User: What is the target, and where does the binder sit?

Expert: It is a DUF1566 domain-containing protein from Chlorobiaceae, possibly just one domain of it. The site is a helix and nearby loops. All structures and binding outcomes here are computed, not measured.

User: The target sequence is MVTVSSLSIAATPKIGDSYNGGVVFYVDGTGQHGLIAAKDDMTGSSGKAEGFFNWYGAKVAANTFVDGYSDWFLPNKEQLNQIYIHRGVLGGIVTTYYWSSSESDAGKAWAQDFSNGQQLDGNKTNTSRVRPIRSF

The starting design, a 93-residue minibinder, is MSVEEFKREVEMFIREVELMIKLDKEPDETFKEKFRRTHQYLRIAKRMRKAASSEEEKRIIDQLENDLWKLAYEIMEHLKRRKRRRARRGGGQ

Predicted complex (target, then binder):
């Protein structure tokens, strides 16, 4: 006789798991908190090319994204680096620039070149890819 | 509508909404409507960009698109700040 209501304490989510609407790419030292990436990059654009957003457009797009959940957001510089490090467990990663939510000054924000992992600031009017994330 | 007429209209709209944010006297529904209108302007800008014949017109439209996206973000953040304020008051802190 199984009692579904007496579920065992679920194993802590691990990097690469499908969990809470996305793929886990970061887990903290306690195992209880972490970050989930959306299964694909954002569609749409705030420029000419599909899937490419200027910085403000990236922030709006990630924060208004709804896919089973409505608390998606644009990763900060450090969170984006965790996406890069663990990109092998994520689908749909393109070897180009991805935006972070981190500013370097009033006209520039940090992005990361997924072809080599370098983080660089760039003009907010430039366009880059967006992978929204959630925390758990 | 010419690029110059569009520029004047968009700049006036942005100034109006930024003042509304600063004064913080309008209901959330007003800001949600301004958010939708900002996206309507962005759709117009996209069509005008495709039709633009000069590099100067293209540069003007590109700047207006950036300014409109910045406004969209500012409206979104304003609504989030208001929600946090209501939550704090409701929490008795």
């Amino acid at each position: 006789m199984v009692t579904v209501s007496s579920l065992s304490i679920a194993a802590t989510p691990k990097i690469g798991d499908s969990y809470n609407g996305g793929v886990v790419f970061y887990v903290d030292g306690t195992g209880q908190h972490g970050l989930i990436a959306a299964k694909d990059d954002m569609t749409g654009s705030s420029g000419k090319a599909e899937g490419f957003f200027n910085w403000y457009g990236a922030k709006v797009a990630a924060n208004t994204f709804v896919d089973g959940y409505s608390d998606w957001f644009l990763p900060n510089k450090e969170q984006l680096n965790q996406i890069y490090i663990h990109r092998g467990v994520l689908g749909g990663i393109v070897t180009t620039y991805y935006w972070s939510s981190s500013e370097s000054d009033a006209g520039k924000a940090w992005a990361q070149d997924f072809s080599n992992g370098q983080q660089l600031d760039g003009n907010k009017t430039n366009t880059s890819r967006v992978r929204p994330i959630r925390s758990f | 509508m010419s690029v110059e007429e569009f520029k004047r209209e968009v700049e006036m709209f942005i100034r109006e909404v930024e003042l509304m944010i600063k004064l913080d006297k309008e209901p959330d529904e007003t800001f949600k409507e301004k958010f939708r209108r900002t996206h309507q302007y962005l759709r117009i800008a996209k069509r005008m960009r495709k039709a633009a014949s000069s590099e100067e017109e293209k540069r003007i439209i590109d700047q207006l698109e950036n300014d409109l996206w910045k406004l969209a973000y500012e409206i979104m953040e304003h609504l989030k700040r208001r929600k946090r304020r209501r939550a704090r008051r409701g929490g008795g802190q």

Expert: The binder's third helix lies along the target helix around Tyr56, Lys59 and Val60, while its second helix approaches Val60 and the loop around Ser45. Replacements are always in the binder, and the residues they touch belong to the target.

User: The first round makes Lys46 to Gly, Trp69 to Ile and Lys70 to Glu. Lys46 grazes Ser45, Trp69 covers Ser46, Asn54, Tyr56, Gly57 and Val60, and Lys70 rests on Tyr56. Which way does affinity shift?

Expert: Sharply downward, in the prediction, with no reliable pose. Branched isoleucine may fit poorly here, and glycine can loosen a helix. The start remains the running best.

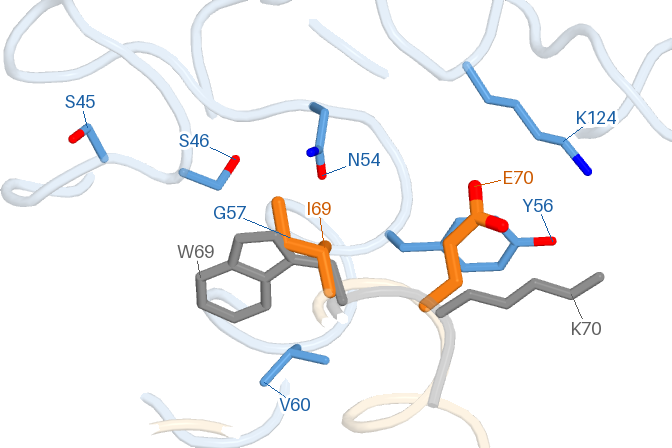
Trp69 to Ile and Lys70 to Glu overlaid on the earlier pose near target Tyr56, with old side chains gray, new ones orange and target residues blue. Here and below, any dashes link polar atoms that lie close in one sampled model; a bond that most other predictions lack is treated as absent in the text.

User: Next come Glu26 to Lys, Thr30 to Ile and Arg82 to Ile, none steadily touching the target beforehand. Should I expect a boost?

Expert: No, expect about the same binding. The new residues also stay clear, which probably explains it, although binder Asp62 gains a salt bridge with Lys48 and Met76 reaches Thr64. Nothing carries forward.

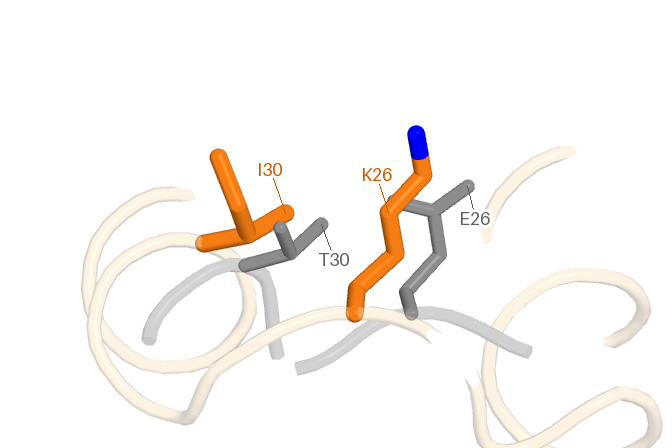
Glu26 to Lys and Thr30 to Ile, with no target residue close enough to draw.

User: Phe35 touches Val60, Asn66 touches Thr125, and Met76 touches Val60 and Asn63. Do Phe35 to Tyr, Asn66 to Gln and Met76 to Asn make the binder stickier?

Expert: No, it is predicted to be less sticky, so the start stays. Gln66 keeps Thr125, but Tyr35 only skims Val60 and Thr64, Asn76 only skims Thr64, and binder Lys80 loses its hydrogen bond to Asn63. More polar side chains probably cover greasy Val60 less well.

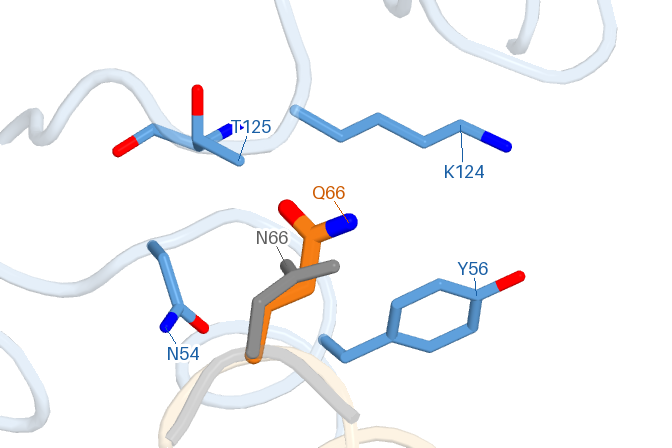
Asn66 to Gln beside target Asn54 and Thr125.

User: Lys46 grazes Ser45, Arg49 sits near the similarly charged Lys48, and Trp69 spreads around Tyr56. Do Lys46 to Leu, Arg49 to Gln and Trp69 to Ile reduce the hold?

Expert: Yes, the modelled hold is greatly reduced, and no dependable pose emerges. Any relief of charge repulsion is apparently outweighed. Ile69, shared with the first round, is a suspect, though position 46 changes both times too. The start stays.

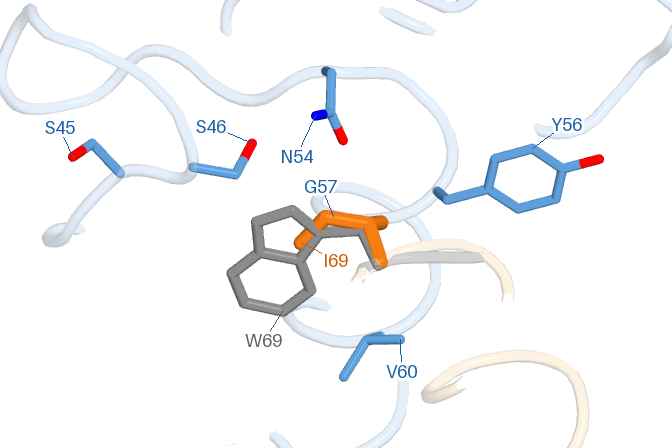
Trp69 to Ile overlaid on the earlier pose near target Asn54, Tyr56 and Gly57.

User: Trp69, Lys70 and Tyr73 all lean on Tyr56, and Tyr73 also packs against and hydrogen-bonds to Lys59. Do Trp69 to Ser, Lys70 to Trp and Tyr73 to Asp impair binding?

Expert: Yes, predicted binding is severely impaired, with no convincing placement. Reshaping all these side chains likely disrupts the packing around Tyr56. None is kept.

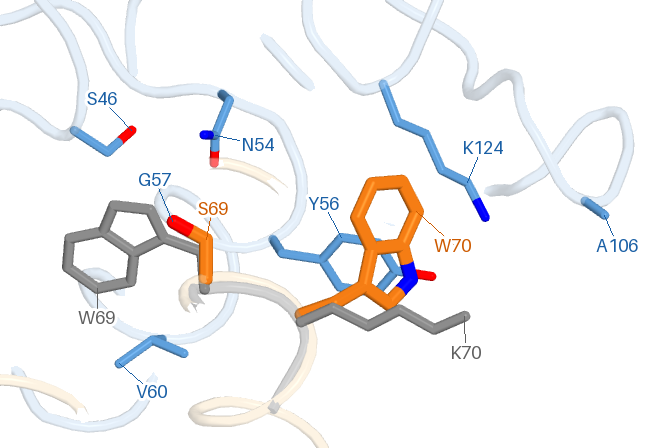
Lys70 to Trp and Trp69 to Ser overlaid on the earlier pose near target Tyr56.

User: Should Glu9 to Leu, Leu19 to Arg and Trp69 to Gln go into affinity maturation? Only Trp69 has steady contacts, from Ser46 across to Val60.

Expert: Yes, they are predicted to boost binding, and this becomes the running best. Gln69 packs against just Ser46 and Asn54, while Leu9 and Arg19 make no steady contact. Binder Lys46 now hydrogen-bonds to the Ser45 backbone and Asn66 to Asn54, and Tyr73 gains packing on Trp55 while losing its hydrogen bond to Lys59. Slimmer, polar glutamine may let its neighbors settle against the target, though its contribution isn't isolated.

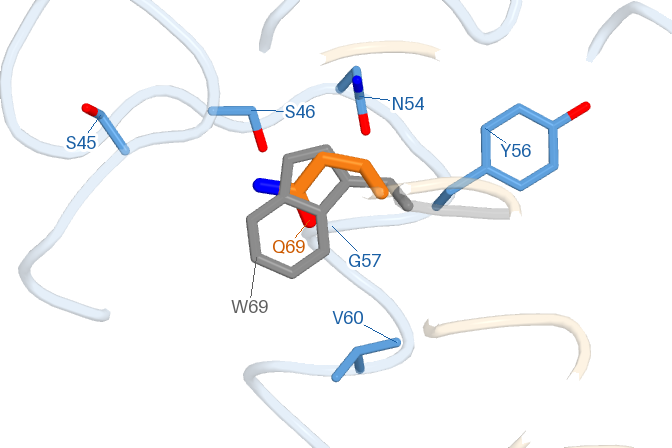
Trp69 to Gln beside target Ser46, Asn54 and Tyr56.

User: Now Lys70 rests on Tyr56, Tyr73 on Trp55, Tyr56 and Lys59, and Glu77 brushes Lys59. Where do Lys70 to Arg, Tyr73 to Lys and Glu77 to Asp send affinity?

Expert: Far downward, by prediction, leaving the pose uncertain. Lysine at 73 probably gives up aromatic packing while bringing positive charge near target Lys59. The running best stands.

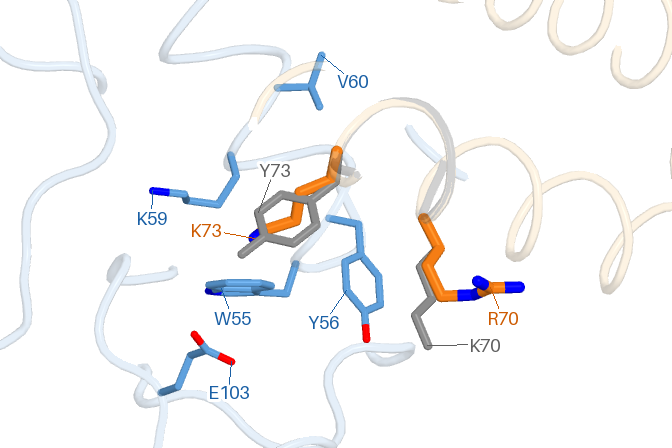
Tyr73 to Lys and Lys70 to Arg overlaid on the earlier pose near target Trp55, Tyr56 and Lys59.

User: Lys46 hydrogen-bonds to the Ser45 backbone and Asn66 to Asn54, while Tyr73 lies against Trp55, Tyr56 and Lys59. Should I expect a boost from Lys46 to Tyr, Asn66 to Asp and Tyr73 to Asn?

Expert: No, expect a steep decline and no trustworthy pose. Asparagine is probably too small to replace the ring at 73, but the effects can't be separated. The set is dropped.

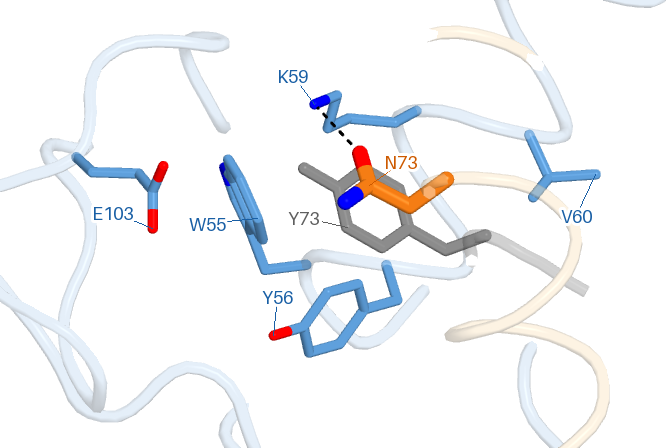
Tyr73 to Asn beside target Trp55, Tyr56 and Lys59.

User: Gln69 touches Ser46 and Asn54, Met76 touches Lys59, Val60 and Asn63, and Glu77 brushes Lys59. Is the binder stickier with Gln69 to Lys, Met76 to Glu and Glu77 to Ala?

Expert: No, it is predicted to be far less sticky, with no settled pose. A charge against Val60 may be costly, and lysine cannot accept hydrogen bonds as glutamine can. The running best stays.

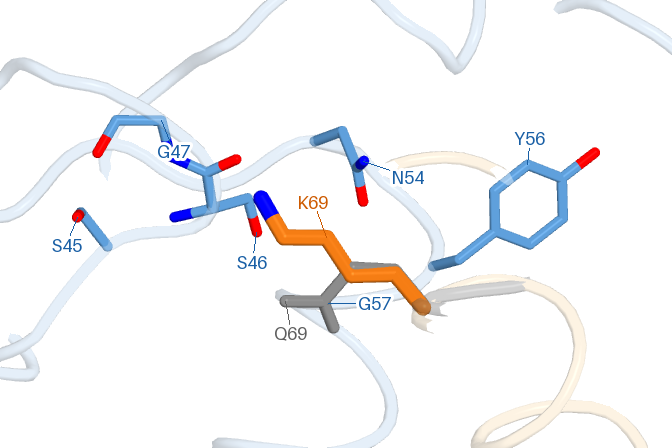
Gln69 to Lys overlaid on the earlier pose near target Ser46 and Asn54.

User: Arg49 presses against Lys48, Gln69 against Ser46 and Asn54, and Tyr73 against Trp55, Tyr56 and Lys59. Do Arg49 to Tyr, Gln69 to Thr and Tyr73 to Gln loosen the hold?

Expert: Yes, the computed hold is much looser, and the placement is unreliable. Threonine may lack the reach at 69, and glutamine offers no flat face at 73. Nothing is kept.

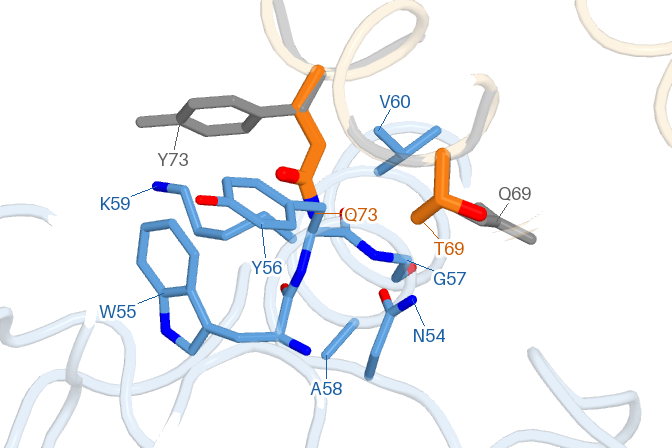
Tyr73 to Gln and Gln69 to Thr overlaid on the earlier pose near target Asn54, Trp55 and Tyr56.

User: Do Gln69 to Tyr, Tyr73 to Leu and Glu77 to Gln impair binding? Gln69 meets Ser46 and Asn54, Tyr73 meets Trp55, Tyr56 and Lys59, and Glu77 skims Lys59.

Expert: Yes, badly, in the prediction, so they are dropped. Tyr69 lies on Ser46, Tyr56 and Gly57, Leu73 keeps Tyr56 and Lys59 but misses Trp55, and Gln77 has no steady partner. Binder Met76 gains Thr64, but Phe35 leaves Val60, and the hydrogen bonds from Lys46 and Asn66 vanish. A ring at 69 may crowd out those polar contacts.

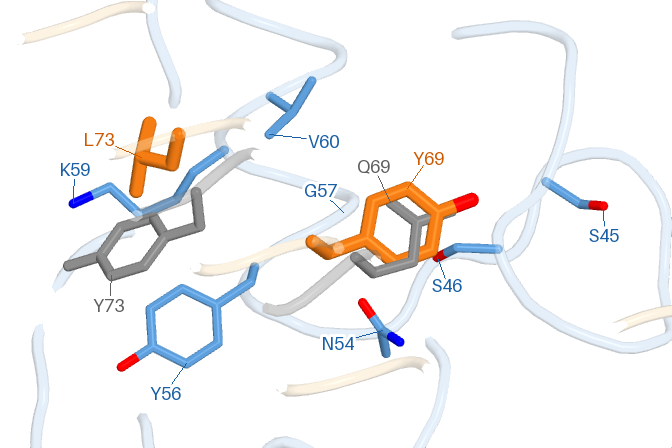
Gln69 to Tyr and Tyr73 to Leu beside target Ser46, Tyr56 and Lys59.

User: Lys46 bonds to the Ser45 backbone, Ala72 grazes Val60, and Glu77 grazes Lys59. Are Lys46 to Arg, Ala72 to Ser and Glu77 to Asn worth carrying forward?

Expert: No, they are predicted to undermine binding. Arg46 packs on Ser46 and Gly47 and forms a salt bridge with Glu50, Ser72 still grazes Val60, and Asn77 loses touch. Binder Glu65 and Gln69 even gain backbone hydrogen bonds, to Gly47 and Asn54 respectively, so the contacts don't explain the decline.

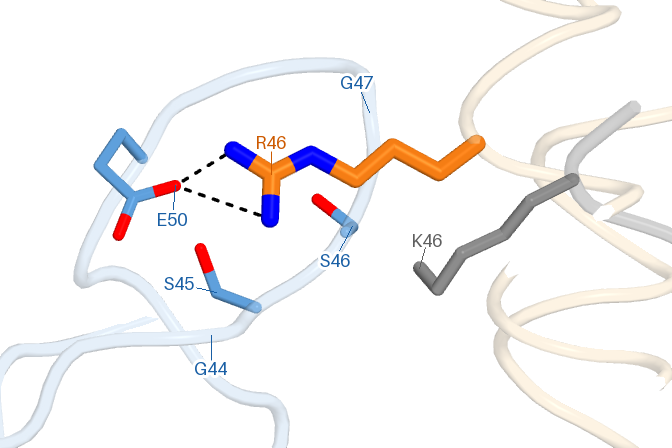
Lys46 to Arg beside target Ser46, Gly47 and Glu50.

User: Gln69 sits by Ser46 and Asn54, Tyr73 by Trp55, Tyr56 and Lys59, and Met76 by Lys59, Val60 and Asn63. How does affinity move with Gln69 to Asn, Tyr73 to Phe and Met76 to Phe?

Expert: Steeply downward, as modelled, without a credible pose. Keeping a ring at 73 isn't enough here. Asparagine may be too short at 69, or phenylalanine too rigid at 76. The running best stands.

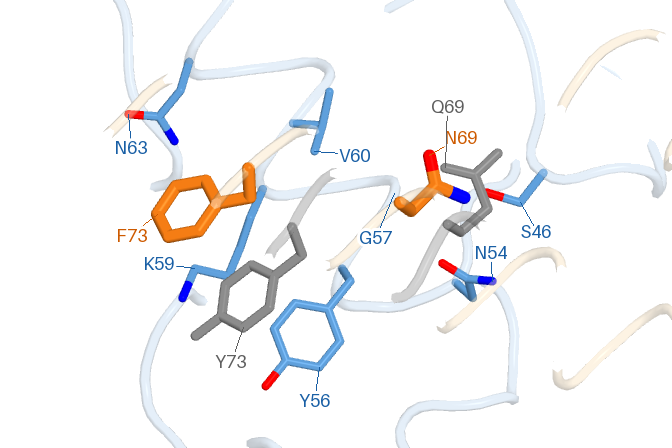
Gln69 to Asn and Tyr73 to Phe beside target Asn54, Tyr56 and Lys59.

User: From those same residues and contacts, should I expect a boost with Gln69 to Val, Tyr73 to Leu and Met76 to Trp?

Expert: No, expect a large decline, with the pose unresolved. Valine, like isoleucine and threonine, branches near the backbone, which may suit position 69 poorly, and tryptophan may overfill position 76. None carries forward.

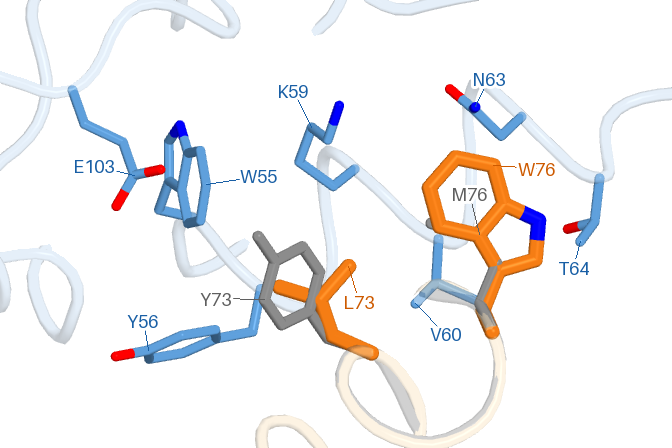
Met76 to Trp and Tyr73 to Leu overlaid on the earlier pose near target Lys59, Val60 and Asn63.

User: Phe35 and Met76 pack on Val60, Ala72 grazes it, and Met76 also meets Lys59 and Asn63. Do Phe35 to Leu, Ala72 to Leu and Met76 to Trp add stickiness?

Expert: No, predicted stickiness falls sharply, and no firm pose appears. All remain hydrophobic, so shape around Val60 probably matters as well as greasiness. The running best stays.

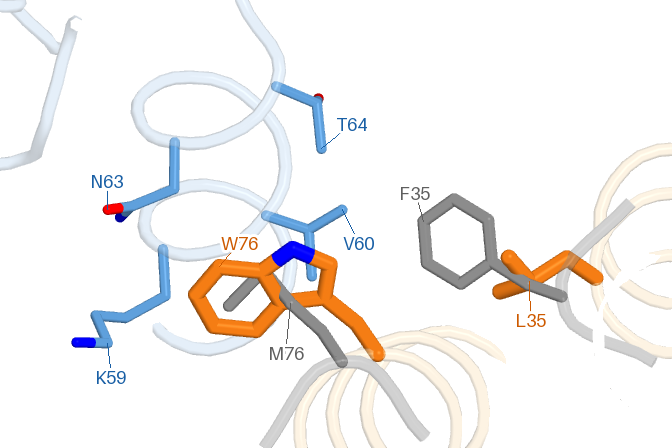
Met76 to Trp and Phe35 to Leu beside target Val60, Asn63 and Thr64.

User: Glu65 skims Ser46, Asn66 hydrogen-bonds to Asn54, and Arg85 has no steady partner. Do Glu65 to Asp, Asn66 to Asp and Arg85 to Glu weaken the hold?

Expert: No, the predicted hold becomes much firmer, making this the running best. Asp66 keeps the Asn54 bond and adds a salt bridge with Lys48, Asp65 skims Gly47 and Lys48, and Glu85 stays clear. Binder Asp62 packs on Lys48, Gln69 bonds to the Asn54 backbone, Lys46 trades Ser45 for a salt bridge with Glu50, and Arg49 no longer crowds Lys48 with like charge. Better charge matching is the likely reason, though no replacement is isolated. Asp66 also appears in the eighth round, where the changes at 46 and 73 may mask any benefit.

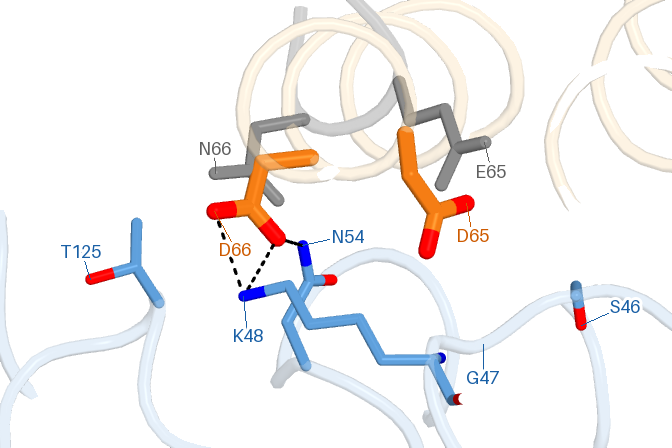
Asn66 to Asp and Glu65 to Asp beside target Lys48 and Asn54.

User: Which design is best overall?

Expert: That last one, which has a confidently modelled interface and is predicted to bind far better than the start. It carries Glu9 to Leu, Leu19 to Arg, Glu65 to Asp, Asn66 to Asp, Trp69 to Gln and Arg85 to Glu.

Its sequence is MSVEEFKRLVEMFIREVERMIKLDKEPDETFKEKFRRTHQYLRIAKRMRKAASSEEEKRIIDQLDDDLQKLAYEIMEHLKRRKRERARRGGGQ

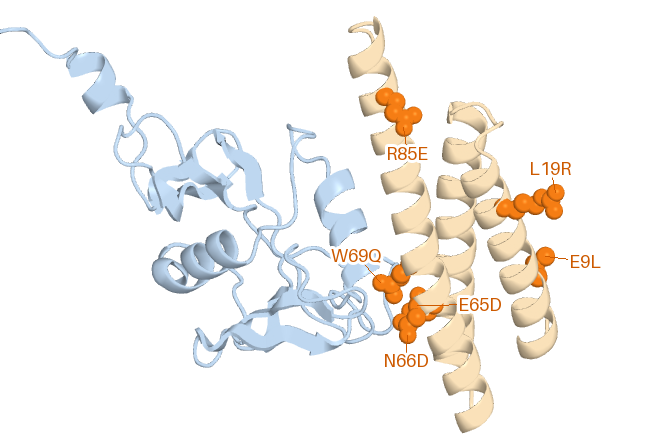
The final complex, with the target pale blue, the binder pale orange and side chains that differ from the start as orange spheres.

User: What does this target want from a binder?

Expert: The predictions favor matched charges along the target's loop, with binder Asp66 and Asp62 beside Lys48 and binder Lys46 opposite Glu50. At 69 they favor glutamine, slender and able to reach the Asn54 backbone. Along the target's helix they favor close packing: Tyr73 against Trp55, Tyr56 and Lys59, Lys70 on Tyr56, and Phe35, small Ala72 and flexible Met76 around Val60.

They disfavor short, branched, aromatic or positive side chains at 69, polar or bulky ones at 76, and every set that replaces Tyr73. Since replacements always come in groups, each of these preferences remains an inference.